# Mutating an antibody Fv against a LuxR-type HTH protein

The target is an HTH luxR-type domain-containing protein from Candidatus Chloroploca.

Target sequence: MINPMTSQRDNLLTTREHDVMTLVARGASDRQIALQLFLSPWTVRHYVRHACVKLGAPNRTAAAVRYAVRYWPPVGNDTGQDLVALSAQECRVLDLVVDGLHDDAIATHLDVSISTVRQHILRACHKLGVEHRTGAAVEYYRSKGA

Starting Fv, numbered sequentially along each chain: VH: QVQLLESGAELARPGASVKLSCKASGYTLARRYMQWVRQRPGQGLEWIGAISAYNIILRYSQKFKGKATLTADTSSSTASMQLSSLASEDSAVYYCARGPTAFEYWGQGTSVTVSS VL: DIQMTQSPSSLSASLGGKVTITCKANQDLDEFLAWYQHKPGKGPRLLIYYIDNLLSGISSRFSGSGSGRDYSFSISNLEPEDAATYYCLQSYGKSYTFGGGTKLEIK

Computed backbone of the complex, before any changes:
């Protein structure tokens, strides 16, 4: 389905936006991306902001998830993924992270402390083998999208 | 099924270097979180380190910093470990394994023998 | 680095019996402890992850328990193929640590 408003060429990601968003979706920090692509962290943040607009995402994490959904091959029933076994609480938190909620909104939604939300995110990151919430959201979404 | 195929046995002299490889095969190759473990003769298992080039993770056991260098090539689904400045204590079977916290799949092991 | 003390270092037991192996950490591991079986000439085999979760396809004769710093692994109804060396692994820290291992002989 093509919406006439979404078929405009200015919604297409540029080559550099693709380069940046690939690394963002893999969980890289702005500093890591800057070093790898020979850019300043400011320039990386600029590309991320432009990609967010083009992807219709409210923030970096949601943009990363939408990017992976649109441009990466589907995972399907691939059982070659690593053993992770997230807890029910970790899954509930990550569902909201994927939706683009920040820690305080998640804490309010789940009626728990912000510290508890952050612990669930950290544990989930460890289990998923990533260092940051953006990478966790992408890996989590891809693992359940079969 | 997922398979981890390690390179063949190595015979080296003290002071030399060797490079061991571990090739993953299976369904999609989207994520490869590779661990390295060794077992010296008559000893238990020792964790060496872990790499995910895909997720930009590189970790070493303190004992193996400077001894082991981990790299990964996601396009060929191959992880590699270089062991430098070999000594007799480095003679061991070296395993690669998959997983960030629990290692479900393991290679068959690569024997490294360091002899003067 | 997190230290793991596994005991006993060796065990001998009869067919049909039960054995218990322990691992003690020098700090809380949360849930990040797993148990592996290792037989000569083969790669190690994951049996139990996150303390007490039996990997799919592994016999329910194997079980794990524990919390904090103290963990146990048991094999009931011992069979000849259970002869192996068993290891715990902590994966809580930035650097992982195997226990020293327990060599199980079946007599």
């Amino acid at each position: 389905m093509i919406n006439p408003m979404t078929s405009q060429r200015d919604n297409l990601l540029t080559t550099r936006e693709h380069d940046v968003m690939t690394l963002v979706a893999r969980g890289a920090s702005d500093r890591q991306i800057a070093l790898q692509l020979f850019l300043s962290p400011w320039t990386v943040r600029h590309y991320v902001r432009h990609a967010c607009v083009k992807l219709g995402a409210p923030n970096r994490t949601a943009a990363a998830v939408r990017y992976a959904v649109r441009y990466w091959p589907p995972v399907g029933n691939d059982t070659g993924q690593d053993l992770v076994a997230l807890s029910a609480q970790e899954c509930r938190v990550l569902d909201l992270v994927v939706d683009g909620l920040h820690d305080d909104a998640i804490a309010t939604h789940l009626d728990v402390s912000i510290s508890t939300v952050r612990q669930h995110i950290l544990r989930a990151c460890h289990k998923l083998g990533v260092e940051h919430r953006t990478g966790a959201a992408v890996e989590y979404y891809r693992s359940k999208g079969a | 099924q997922v398979q981890l195929l390690e390179s063949g046995a190595e015979l080296a002299r003290p002071g030399a270097s060797v490079k061991l490889s571990c090739k993953a095969s299976g369904y999609t190759l989207a994520r490869r979180y590779m661990q390295w473990v060794r077992q010296r003769p008559g000893q238990g298992l020792e964790w060496i380190g872990a790499i995910s080039a895909y997720n930009i993770i590189l970790r070493y056991s303190q004992k193996f910093k400077g001894k082991a260098t981990l790299t990964a090539d996601t396009s060929s689904s191959t992880a590699s470990m270089q062991l430098s400045s070999l000594a007799s204590e480095d003679s061991a079977v070296y395993y690669c394994a998959r997983g960030p916290t629990a290692f479900e799949y393991w290679g068959q092991g690569t024997s490294v023998t360091v002899s003067s | 680095d997190i230290q793991m003390t596994q005991s006993p270092s060796s065990l001998s037991a009869s067919l049909g019996g039960k054995v218990t192996i322990t691992c003690k950490a020098n700090q809380d591991l949360d849930e990040f402890l797993a148990w592996y079986q290792h037989k000569p000439g083969k790669g190690p085999r994951l049996l139990i992850y996150y303390i007490d979760n039996l990997l799919s396809g592994i016999s329910s004769r194997f079980s794990g328990s524990g919390s904090g710093r103290d963990y146990s692994f048991s094999i009931s109804n011992l069979e000849p193929e259970d002869a192996a060396t068993y290891y715990c692994l902590q994966s809580y820290g930035k650097s992982y640590t195997f226990g020293g291992g327990t060599k199980l002989e079946i007599k």

Every structure and every effect on binding described here comes from computation rather than experiment.

1. Carrying heavy Gly99→Ala + light Tyr50→Ser, the binder is predicted to attach far less firmly. In the starting design, our incumbent, heavy Gly99 grazes target Asp82, while light Tyr50 lies against target Ala85 and Lys127. The variant has no reliable pose, so I cannot tell whether the added methyl or the missing ring is responsible.

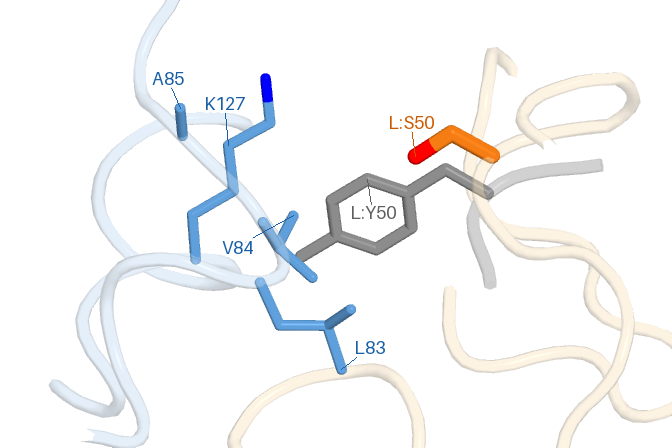
Light Tyr50→Ser near target Ala85 and Lys127, with the old side chain gray, the new one orange and target residues blue. Throughout, dashed lines are the polar contacts of just the one model drawn; the text goes by what most predictions agree on, which may be fewer bonds.

2. Checked in silico, heavy Arg59→Ile + light Tyr92→Asp looks like a major downgrade. Heavy Arg59 forms a salt bridge with target Glu131, which isoleucine cannot do, and light Tyr92 only brushes target His126. Losing the charge pair is a plausible cause, but the mutations come together and neither new side chain can be placed with confidence.

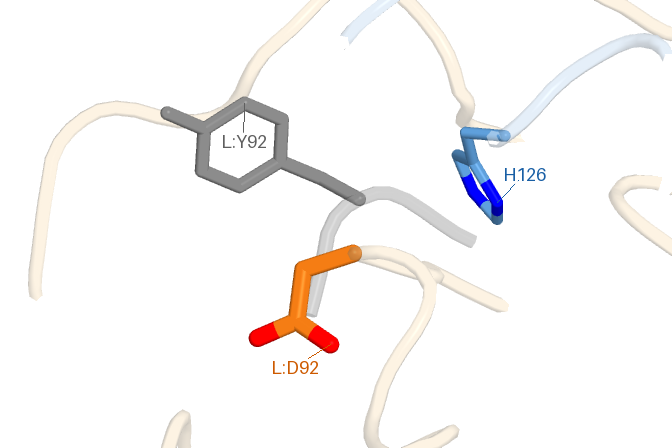
Light Tyr92→Asp beside target His126.

3. I'd call light Tyr50→Phe + light Ser91→Lys a big loser for predicted binding. Phenylalanine keeps the ring that meets target Ala85 and Lys127, dropping only the hydroxyl. Light Ser91 hydrogen-bonds through its backbone to target His126, and a long, charged lysine might disturb that close approach. Without a trustworthy pose, this remains a guess.

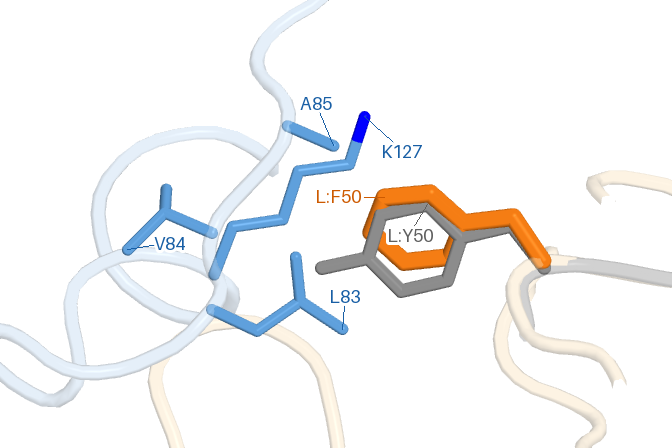
Light Tyr50→Phe, laid onto the earlier design's pose, near target Val84, Ala85 and Lys127.

4. For the heavy Arg31→Ser + light Tyr50→Pro variant, computed affinity declines. Serine gives up heavy Arg31's salt bridge to target Glu139 and only skims that residue and target Arg142. Proline keeps none of the tyrosine's packing. The changes reach CDR-H3 too, where heavy Arg98 loses its bonds to target Gly80 and Asp82. New packing elsewhere, including heavy Pro100 on target Lys127, apparently does not compensate.

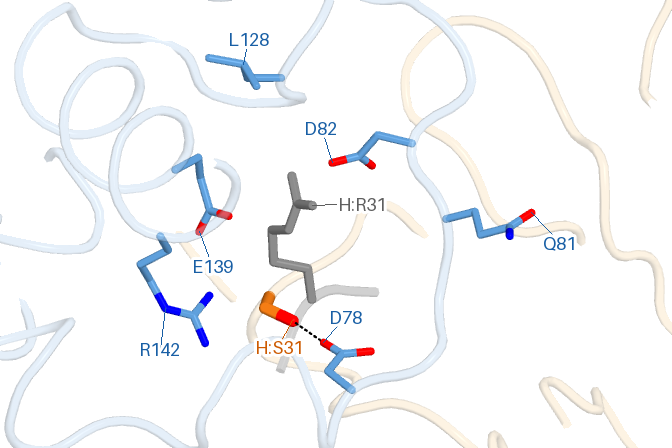
Heavy Arg31→Ser with target Asp82, Glu139 and Arg142.

5. With heavy Tyr27→His + heavy Tyr33→Asp, the binder is expected to hold on much more weakly. These tyrosines rest on target Gly80 and Gly129, respectively. Glycine exposes backbone that a broad ring can cover, so smaller, more polar residues may fit poorly. No dependable complex emerges, and the two effects cannot be separated.

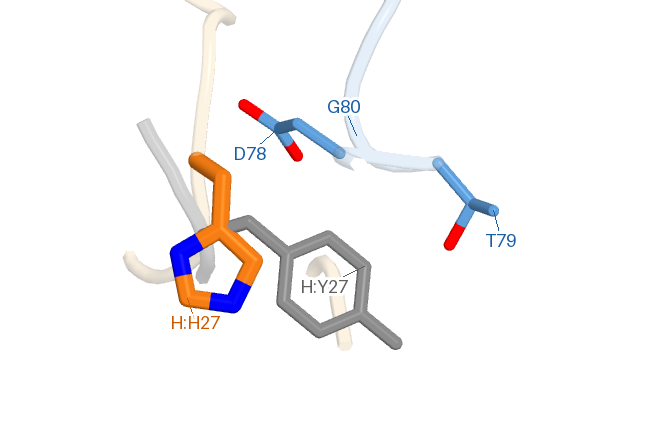
Heavy Tyr27→His, laid onto the earlier design's pose, near target Asp78, Thr79 and Gly80.

6. In silico, heavy Arg32→Tyr looks like a severe downgrade. The arginine makes only glancing contact with target Gly80, and the variant cannot be placed reliably, so the contacts do not explain the loss. Its positive charge may matter near target Asp78 and Asp82.

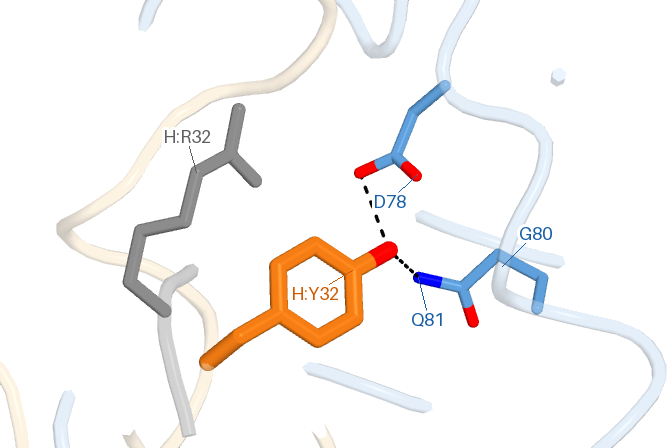
Heavy Arg32→Tyr near target Asp78, Gly80 and Gln81.

7. I'd call heavy Gly99→Pro a loser for modelled binding, by a wide margin. The glycine hardly touches target Asp82, yet with proline there is no convincing pose. Alanine here was also part of a large loss in variant 1, so I suspect CDR-H3 needs glycine's small size or backbone freedom.

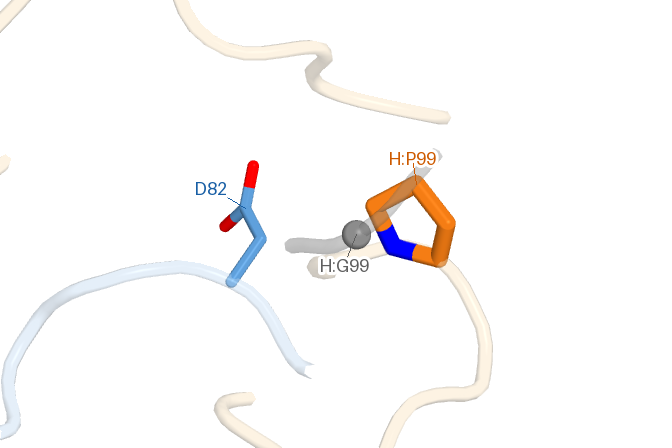
Heavy Gly99→Pro, laid onto the earlier design's pose, beside target Asp82.

8. For light Tyr92→Trp, predicted affinity holds about steady. Where tyrosine just reaches target His126, the larger indole packs against both that histidine and target Leu122. There seems to be room for a bigger aromatic, but the extra contact brings no clear benefit, and the starting design remains the incumbent.

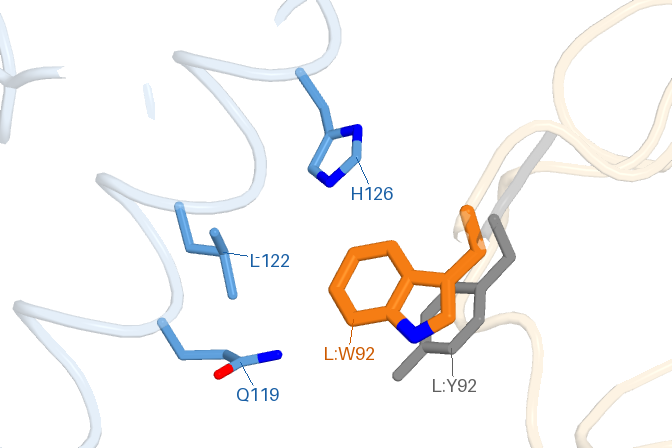
Light Tyr92→Trp with target Gln119, Leu122 and His126.

9. Carrying heavy Ile57→Arg, the binder is predicted to attach about as firmly as before. Arginine leans on target Glu131 as isoleucine does, without forming a salt bridge, while heavy Arg59 loses its own bridge to that glutamate. The two arginines may be competing for one carboxylate. The mutation is not kept.

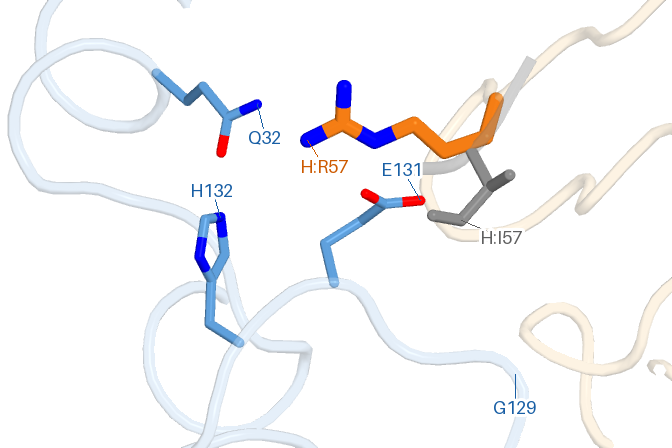
Heavy Ile57→Arg near target Gln32, Glu131 and His132.

10. Checked computationally, heavy Asn55→His looks like an upgrade. Asparagine only brushes target Arg26, Gly129 and Val130, whereas histidine settles against target Val130 and Glu139. The imidazole probably fills the space better while staying polar enough to sit beside a carboxylate. This variant becomes the incumbent.

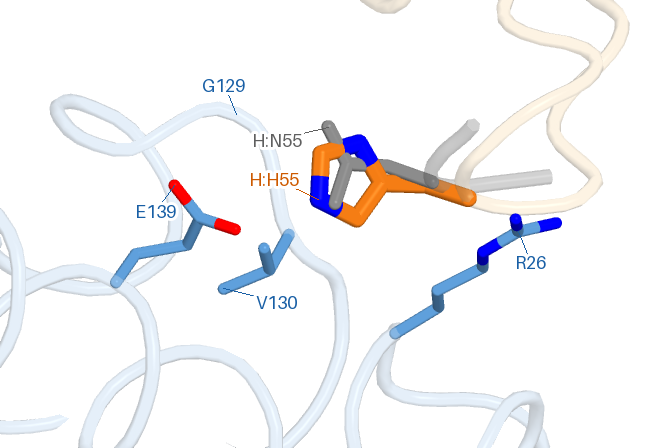
Heavy Asn55→His among target Arg26, Gly129, Val130 and Glu139.

11. I'd call heavy Arg32→Tyr, now made on the new incumbent, a big loser for predicted binding. In this background the arginine forms a salt bridge with target Glu139, which a neutral phenol cannot replace. The variant's pose is again uncertain, but the result supports the idea that charge matters here.

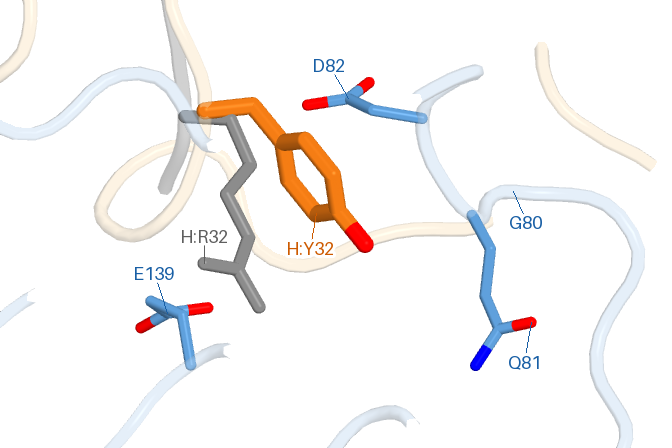
Heavy Arg32→Tyr, laid onto the earlier design's pose, near target Asp82 and Glu139.

12. For heavy Thr28→Asp, modelled affinity declines. Neither residue makes a lasting target contact, so there is no direct explanation at this position. Elsewhere, light Tyr50 loses a hydrogen bond to the backbone of target Val84, while light Leu55 gains packing on target Leu83. Repulsion from nearby target Asp78 is one possible cause.

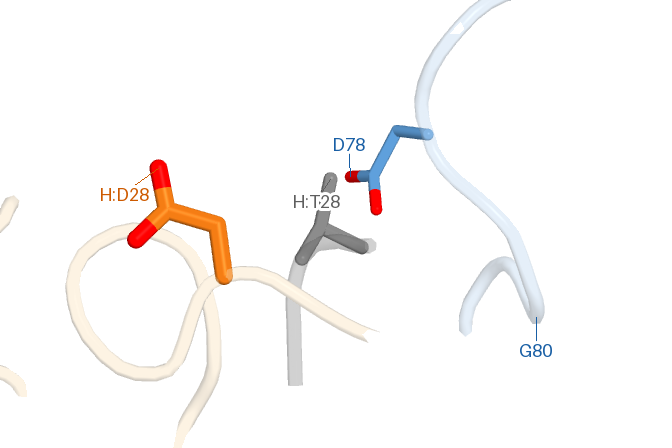
Heavy Thr28→Asp near target Asp78 and Gly80.

13. With heavy Tyr54→Phe, the binder is expected to attach with roughly equal firmness. Either ring lies against target Arg26 and Trp72, and the phenylalanine adds a backbone hydrogen bond to that arginine. The ring seems to do the work and the hydroxyl looks dispensable. The incumbent is unchanged.

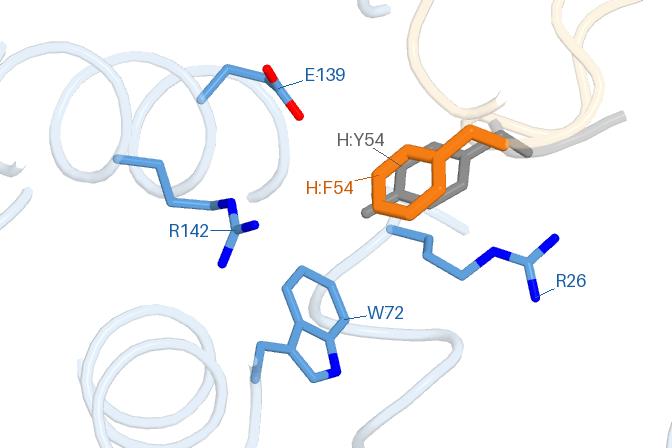
Heavy Tyr54→Phe with target Arg26, Trp72, Glu139 and Arg142.

14. In silico, heavy Tyr54→Phe + heavy Glu104→Lys looks like an upgrade. The phenylalanine repeats its contacts from variant 13, where it was neutral, which points to the lysine or to the combination. Yet heavy Glu104 only grazes target Leu83, and the lysine has no persistent contact. I suspect the charge reversal suits the neighborhood of target Asp78 and Asp82, though heavy Ile57 also gains packing on target Val130. Both mutations pass into the new incumbent.

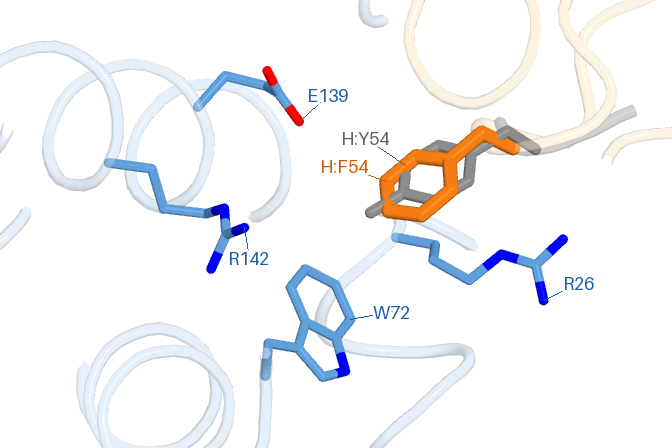
Heavy Tyr54→Phe in the double mutant, with target Arg26, Trp72, Glu139 and Arg142.

15. I'd call heavy Thr28→Asp + heavy Arg32→Tyr a major loser for computed binding. In the incumbent, heavy Thr28 hydrogen-bonds to target Asp78, and heavy Arg32 pairs with target Asp82. The new aspartate loses contact, and tyrosine reduces the salt bridge to simple packing. Light Tyr50 also loses its bond to target Val84, and light Phe32 its packing on target Arg123. Each mutation was unfavorable alone, plausibly because each makes CDR-H1 less positive opposite an acidic patch.

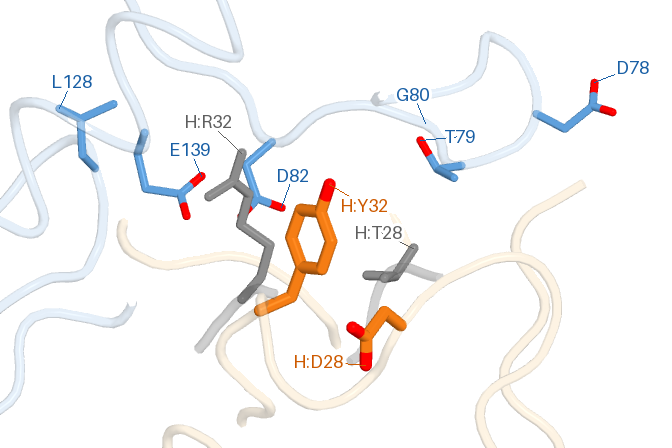
Heavy Thr28→Asp + heavy Arg32→Tyr near target Asp78, Asp82 and Glu139.

The best design is variant 14, which carries heavy Tyr54→Phe + heavy Asn55→His + heavy Glu104→Lys. It is predicted to bind far better than the starting Fv, and its interface is modelled with moderate confidence.

Final sequence: VH: QVQLLESGAELARPGASVKLSCKASGYTLARRYMQWVRQRPGQGLEWIGAISAFHIILRYSQKFKGKATLTADTSSSTASMQLSSLASEDSAVYYCARGPTAFKYWGQGTSVTVSS VL: DIQMTQSPSSLSASLGGKVTITCKANQDLDEFLAWYQHKPGKGPRLLIYYIDNLLSGISSRFSGSGSGRDYSFSISNLEPEDAATYYCLQSYGKSYTFGGGTKLEIK

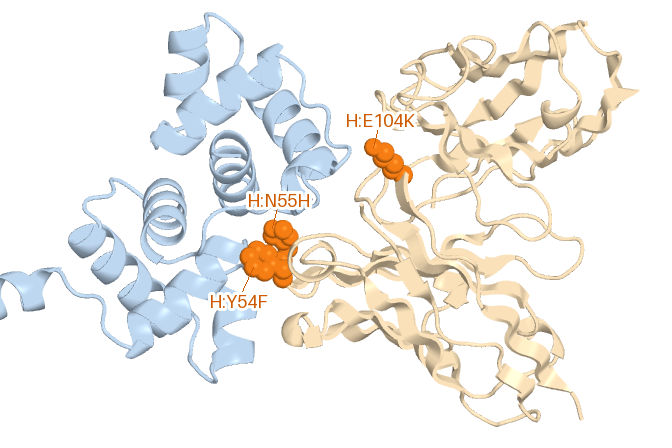
The whole final complex, with the target pale blue, the binder pale orange and the side chains that differ from the start as orange spheres.

The predictions favor a binder that matches this target's charges patch by patch. Heavy Arg32 and Arg98 pair with target Asp82, heavy Arg98 and Thr28 engage target Asp78, and heavy Arg59 pairs with target Glu131. The basic patch at target Arg123 and Lys127 takes the opposite charge, supplied by light Asp30 and Glu31, although those two were never varied.

Rings provide much of the packing. Heavy position 54 accepts phenylalanine or tyrosine against target Arg26 and Trp72, and heavy position 55 does better with histidine than asparagine beside target Val130 and Glu139. Heavy Tyr33 covers target Gly129, while light Phe32 and Tyr50 both lie against target Lys127. Alongside heavy Phe54, lysine is preferred to glutamate at heavy position 104, even without a stable contact.

The models argue against aspartate at heavy 28, tyrosine at heavy 32 and proline at heavy 99. Replacing light Tyr50, heavy Tyr33 or heavy Arg59 also looks risky, though that evidence comes only from paired mutations. Extra bulk at light 92 and extra charge at heavy 57 are tolerated but bring no predicted gain.